# Shaping a nanobody against a Roseovarius DUF5666 protein

The surface this nanobody covers is a patch of beta strands and adjoining loops, where exposed aliphatic and aromatic side chains lie among polar and charged ones. It belongs to a DUF5666 domain-containing protein from Roseovarius.

Target sequence, possibly a single domain: MFRGTILYFSDDGGVAHIWCAKAGNPLFRARASDFPDLWPDLRVGMVVTVVGSTGTDEAQTVVTLEIAPQDEG

Starting nanobody: QVQLQESGGGLVQAGGSLRLSCVASGRFSGIDLSVWFRQAPGKERKFVAAIEGGGTLYAESVKGRFTISRDNAKNTVHLQMNSLKPEDTAVYYCHSRDGGSGRSYWGKGTQVTVSS

All structures here are predicted, and every verdict on binding is computed from them rather than measured. Residues are numbered sequentially along each chain, with no antibody scheme. Each step makes swaps in the current lead, the best nanobody so far, and is compared with it.

Step 1. Ser101 to Thr and Arg103 to Asp change two CDR3 residues that graze the target's Arg3 and Asp71, respectively. The pair is predicted to be neutral, so the starting design stays. Thr101 remains peripheral, while Asp103 rests against Asp71, where repulsion between like charges may offset the closer fit.

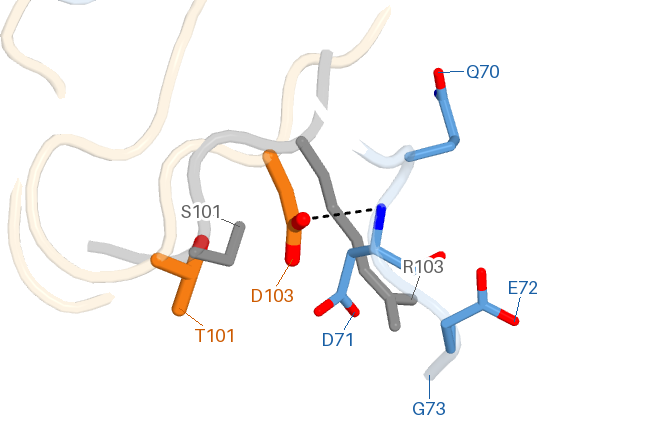
Arg103 to Asp and Ser101 to Thr, with old side chains in gray, new ones in orange, and target residues Gln70 through Gly73 in blue. In every panel, a dashed line is a polar contact in that particular model; only those that persist from model to model count as bonds in the text.

Step 2. In CDR2, Ala50 to Glu replaces a methyl group lying on the target's Leu7 and Trp19, and Leu57 to Ser replaces a contact with its Trp19 and Leu27. The result is a far poorer predicted binder and is dropped. No reliable pose emerges, but adding charge to a greasy patch while removing hydrophobic cover is a plausible cause.

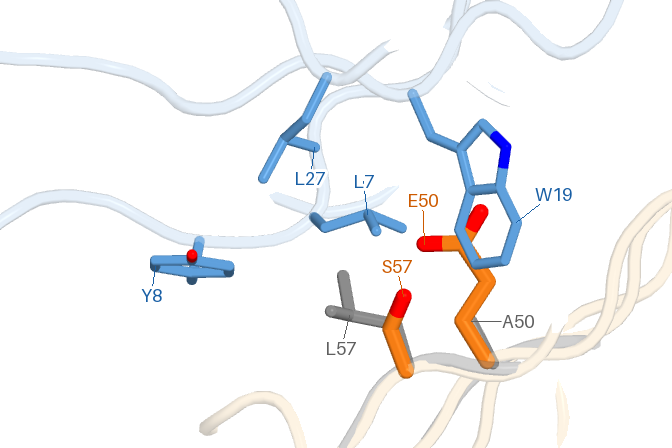
Leu57 to Ser and Ala50 to Glu, overlaid on the earlier pose beside target Leu7, Tyr8, Trp19 and Leu27.

Step 3. Glu52 to Leu and Leu57 to Val alter two neighbors of the target's Trp19, which also touch its Ala21 and Leu27, respectively. These swaps are predicted to weaken binding and are set aside. The variant cannot be placed with confidence, though valine may be too short to do Leu57's job.

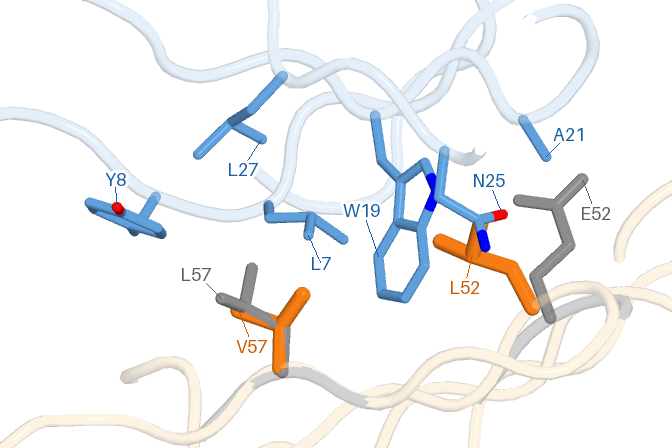
Glu52 to Leu and Leu57 to Val, overlaid on the earlier pose near target Trp19, Ala21 and Leu27.

Step 4. Val35 to Phe enlarges a CDR1 residue on the target's Leu7, and Glu52 to His changes the one against its Trp19 and Ala21. Predicted binding is about the same, and neither swap is kept. His52 holds the same partners and Phe35 adds target Thr5 and Trp19, but the nanobody's His95 loses its hydrogen bond to the target's Gly45 backbone, perhaps canceling the gain.

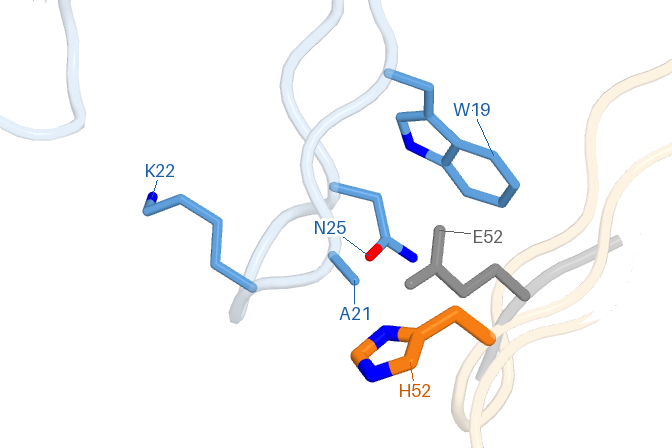
Glu52 to His, with target Trp19, Ala21, Lys22 and Asn25.

Step 5. Thr56 to Arg and Gly102 to Arg act at the rim, where Thr56 brushes the target's Trp19 and Gly102 its Arg3 and Val47. The combination is predicted to be deleterious and is discarded. Without a dependable pose the reason is uncertain: Arg102 might repel Arg3, or the loop might need glycine's flexibility.

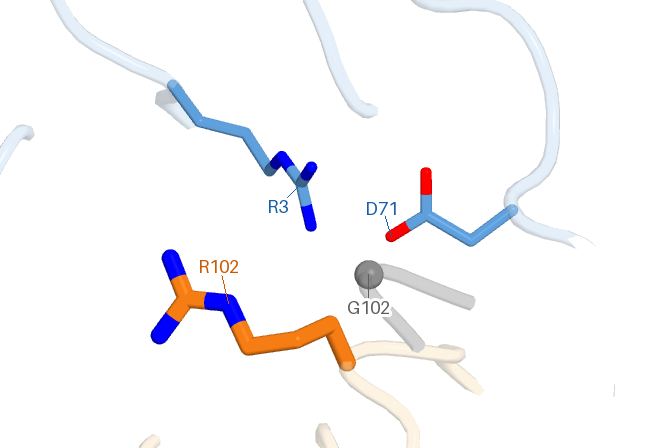
Gly102 to Arg, overlaid on the earlier pose with target Arg3 and Asp71.

Step 6. Leu33 to Asn replaces a CDR1 side chain resting on the target's Thr5 and Trp19, while Gly100 to Val changes a residue with no consistent partner. The predicted effect is neutral, leaving the current lead in place. Asn33 only skims target Ala21, and Val100 stays unengaged. A new hydrogen bond from the nanobody's Arg97 to the target's Arg3 backbone may compensate.

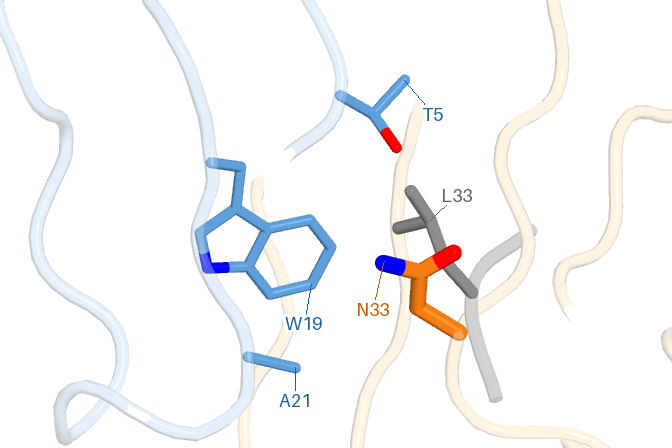
Leu33 to Asn, with target Thr5, Trp19 and Ala21.

Step 7. Leu33 to Gln and Ala50 to Phe change residues that share the target's Trp19 and touch its Thr5 and Leu7, respectively. This variant is a poorer predicted binder and goes no further. Its pose is unresolved. Since position 33 tolerates a similar amide in step 6, crowding by Phe50 seems the likelier cause.

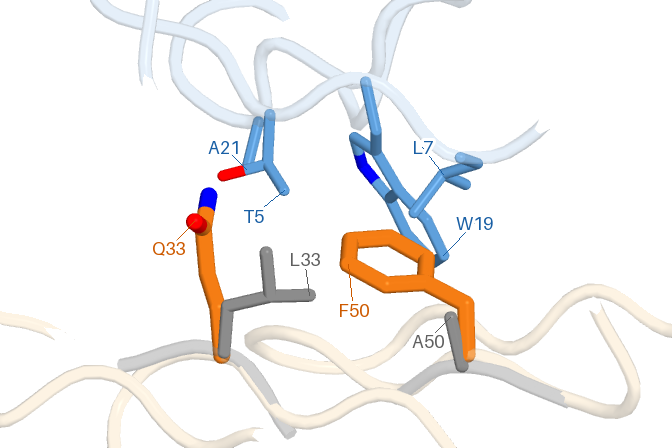
Leu33 to Gln and Ala50 to Phe, overlaid on the earlier pose with target Thr5, Leu7, Trp19 and Ala21.

Step 8. Ile51 to Val and Arg103 to Ala shorten residues in glancing contact with the target's Trp19 and Asp71, respectively. Together they are predicted to strengthen binding, and this becomes the current lead. Ala103 settles against Asp71, while Val51 has no regular contact. Less bulk may ease the approach, though the contacts explain little.

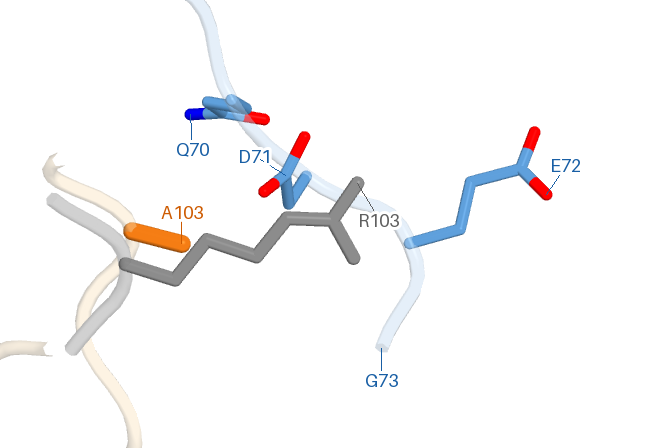
Arg103 to Ala, with target Gln70, Asp71, Glu72 and Gly73.

Step 9. Leu33 to Tyr and Leu57 to Lys replace the leucines flanking the target's Trp19, one also on its Thr5 and the other on its Leu27. The outcome is a far better predicted binder, and both swaps carry forward. Tyr33 spreads across target Gly4, Thr5, Trp19, Cys20 and Ala21, hydrogen bonding to Thr5's backbone and side chain. Lys57 keeps leucine's partners and adds a hydrogen bond to target Tyr8. The nanobody's Val51 backbone also bonds to Trp19, and its Glu52 to the target's Gly24 backbone. Both new residues probably suit this mixed surface by pairing a nonpolar body with a polar tip.

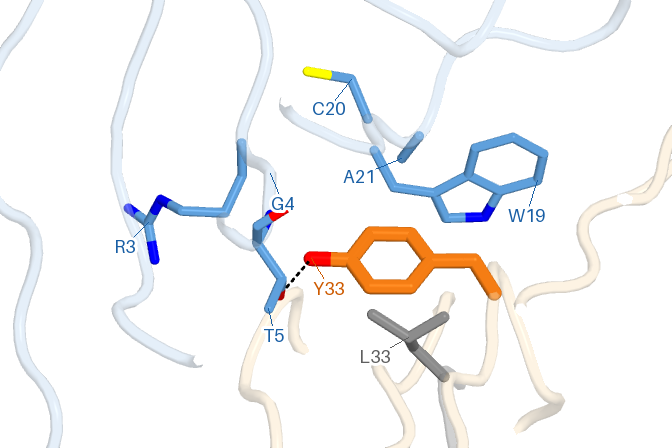
Leu33 to Tyr, with target Arg3, Gly4, Thr5, Trp19, Cys20 and Ala21.

Step 10. Tyr33 to Leu and Ala103 to Arg restore two starting residues. Tyr33 bridges the target's Thr5 and Trp19 strands, while Ala103 now has no stable contact. The reversal is predicted to weaken binding sharply and is rejected. The pose shifts, Leu33 reaches only Thr5 and Trp19, and Arg103 grazes target Gln70 and Asp71. Losing tyrosine's hydrogen bonds probably matters, although Arg103 may contribute.

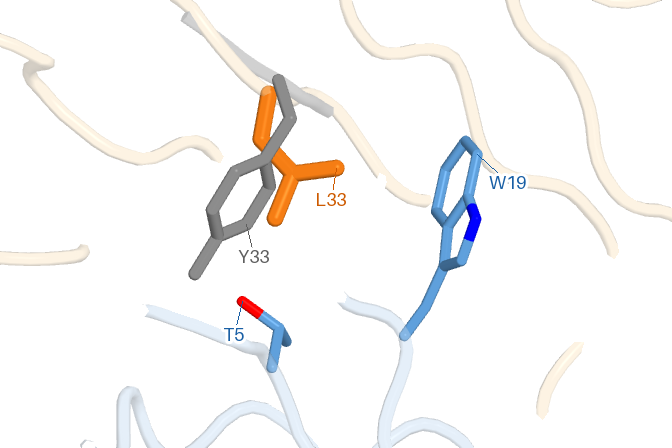
Tyr33 to Leu beside target Thr5 and Trp19, with the old nanobody overlaid on the new pose.

Step 11. Ser34 to Asn and Ser104 to Arg enlarge two serines, the first lightly touching the target's Trp19, the second its Val47 and Glu72. The pair is predicted to be strongly deleterious, so both serines stay. Asn34 remains marginal. Arg104 lies on target Arg3 and Val47 and hydrogen bonds to Thr5 and the Arg3 backbone, but the nanobody's Tyr33 loses much of its hold on Gly4 and Thr5. The arginine may compete for the same strand.

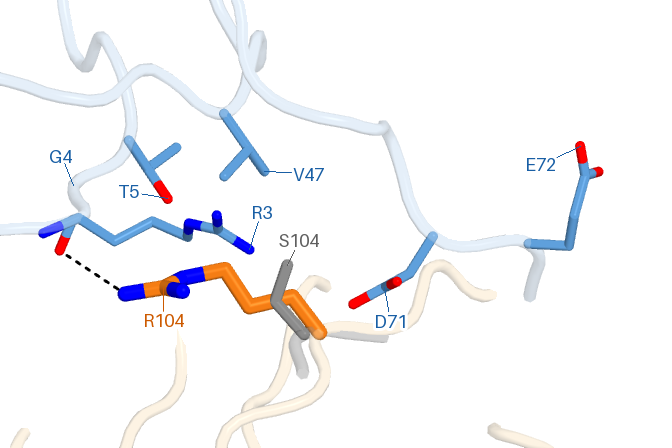
Ser104 to Arg, with target Arg3, Gly4, Thr5, Val47, Asp71 and Glu72.

Step 12. Gly55 to Ala adds a methyl group where CDR2 skims the target's Trp19, and Ser104 to Ile adds bulk near its Val47 and Glu72. A poorer predicted binder results, and the current lead stands. Ala55 meets target Pro26, and Ile104 meets Arg3 and Val47. However, the nanobody's Tyr33 loses target Gly4, and its Glu52 loses the Gly24 bond. Bulk at 104 may again disturb the tyrosine.

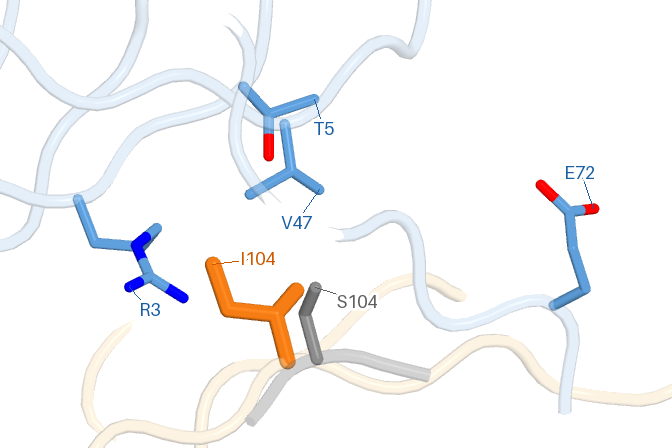
Ser104 to Ile, with target Arg3, Thr5, Val47 and Glu72.

Step 13. Tyr33 to Arg replaces the ring spanning the target's Thr5 and Trp19, and Arg97 to Met changes a contact with its Arg3 and Ala21. Binding is predicted to weaken, so neither is adopted. Arg33 hydrogen bonds to Thr5 and the Arg3 backbone but leaves target Cys20 and Ala21, and Met97 hardly reaches Arg3. Thinner packing at both positions may be responsible.

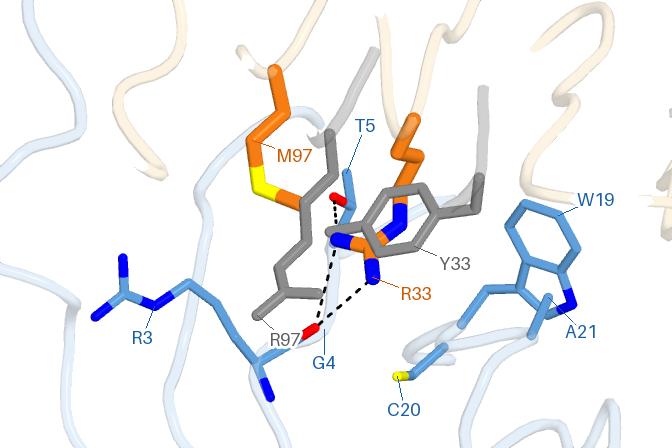
Tyr33 to Arg and Arg97 to Met, with target Arg3, Gly4, Thr5, Trp19, Cys20 and Ala21.

Step 14. Ala50 to Ile enlarges the residue on the target's Leu7 and Trp19, while Gly55 to Tyr puts a ring where glycine brushes Trp19. The swaps are predicted to be neutral and are left behind. Ile50 keeps alanine's partners and Tyr55 leans on Trp19. These contacts may be offset as the nanobody's Tyr33 loses target Gly4 and Cys20, and its Val51 loses the bond to Trp19.

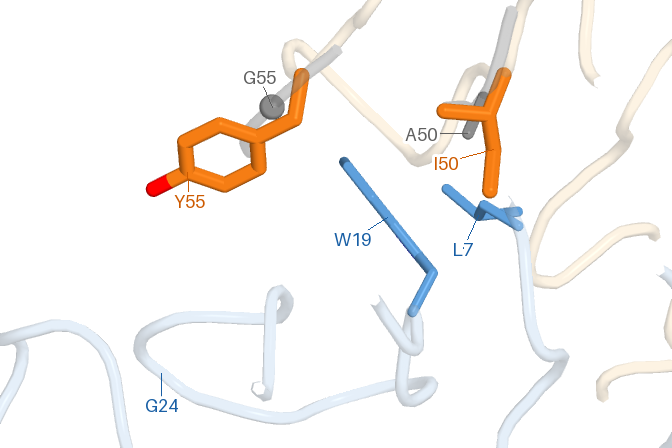
Ala50 to Ile and Gly55 to Tyr, with target Leu7, Trp19 and Gly24.

Step 15. Glu52 to Leu replaces a side chain that touches the target's Trp19, Ala23 and Pro26 and bonds to its Gly24 backbone, and Gly55 to Ala changes the glycine skimming Trp19. This pairing is predicted to be beneficial and becomes the current lead. Both new residues nestle against Trp19 and Pro26, and Leu52 also reaches target Ala21, suggesting that hydrophobic cover outweighs the lost bond. The same swaps appear in steps 3 and 12, whose losses may therefore reflect their companions or surroundings.

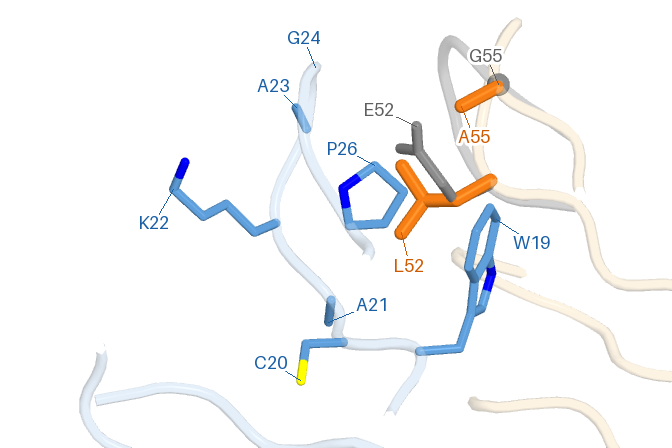
Glu52 to Leu and Gly55 to Ala, with target residues including Trp19, Ala21, Gly24 and Pro26.

Step 16. Ser34 to Ala removes a hydroxyl from a residue grazing the target's Trp19, and Leu52 to Phe enlarges the one on its Trp19, Ala21 and Pro26. The variant is a much poorer predicted binder and is dropped. The pose moves, putting Phe52 on target Leu7, Trp19 and Leu27 and costing the nanobody's Tyr33 its bond to the Thr5 backbone. The ring may be too large for leucine's niche, though Ala34 could share the blame.

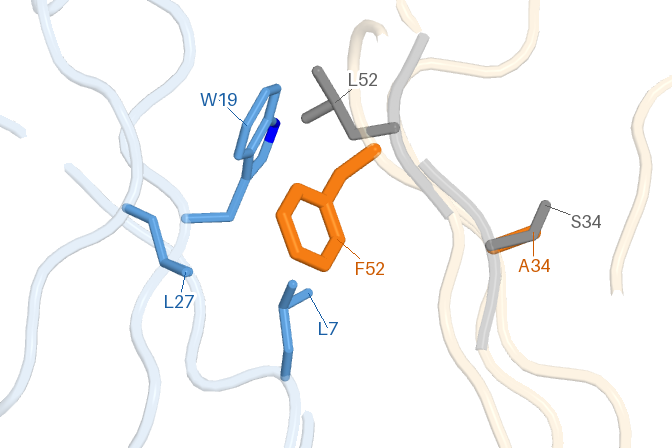
Leu52 to Phe and Ser34 to Ala near target Leu7, Trp19 and Leu27, with the old nanobody overlaid on the new pose.

The best design comes from step 15 and carries Leu33 to Tyr, Ile51 to Val, Glu52 to Leu, Gly55 to Ala, Leu57 to Lys and Arg103 to Ala. It is a far better predicted binder than the start, with a confidently modelled interface.

Final nanobody: QVQLQESGGGLVQAGGSLRLSCVASGRFSGIDYSVWFRQAPGKERKFVAAVLGGATKYAESVKGRFTISRDNAKNTVHLQMNSLKPEDTAVYYCHSRDGGSGASYWGKGTQVTVSS

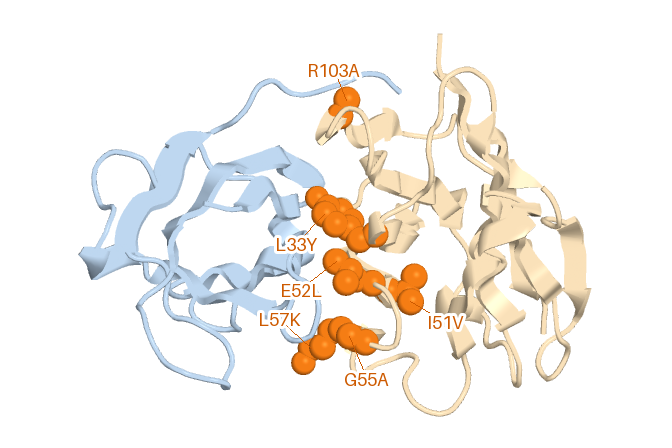
The whole final complex, with the target in pale blue, the nanobody in pale orange, and side chains that differ from the start as orange spheres.

Against this target, the predictions favor surrounding Trp19 while hydrogen bonding to Thr5. On the nanobody, that means tyrosine at 33 to span both, leucine at 52 and alanine at 55 to cover target Trp19 and Pro26, and a long side chain such as lysine at 57 to reach target Tyr8. The nanobody's Val35, Phe37, Phe47, Ala50 and Trp106 supply a hydrophobic face for the target's Leu7, Tyr8, Val44 and Gly45.

Because the swaps come in pairs, advice on single positions remains inference. The predictions lean toward small residues at 103 and 104, and away from charge or an aromatic ring at 50, phenylalanine at 52 and short side chains at 57. They also give no reward for new contacts that come at the expense of Tyr33's fit.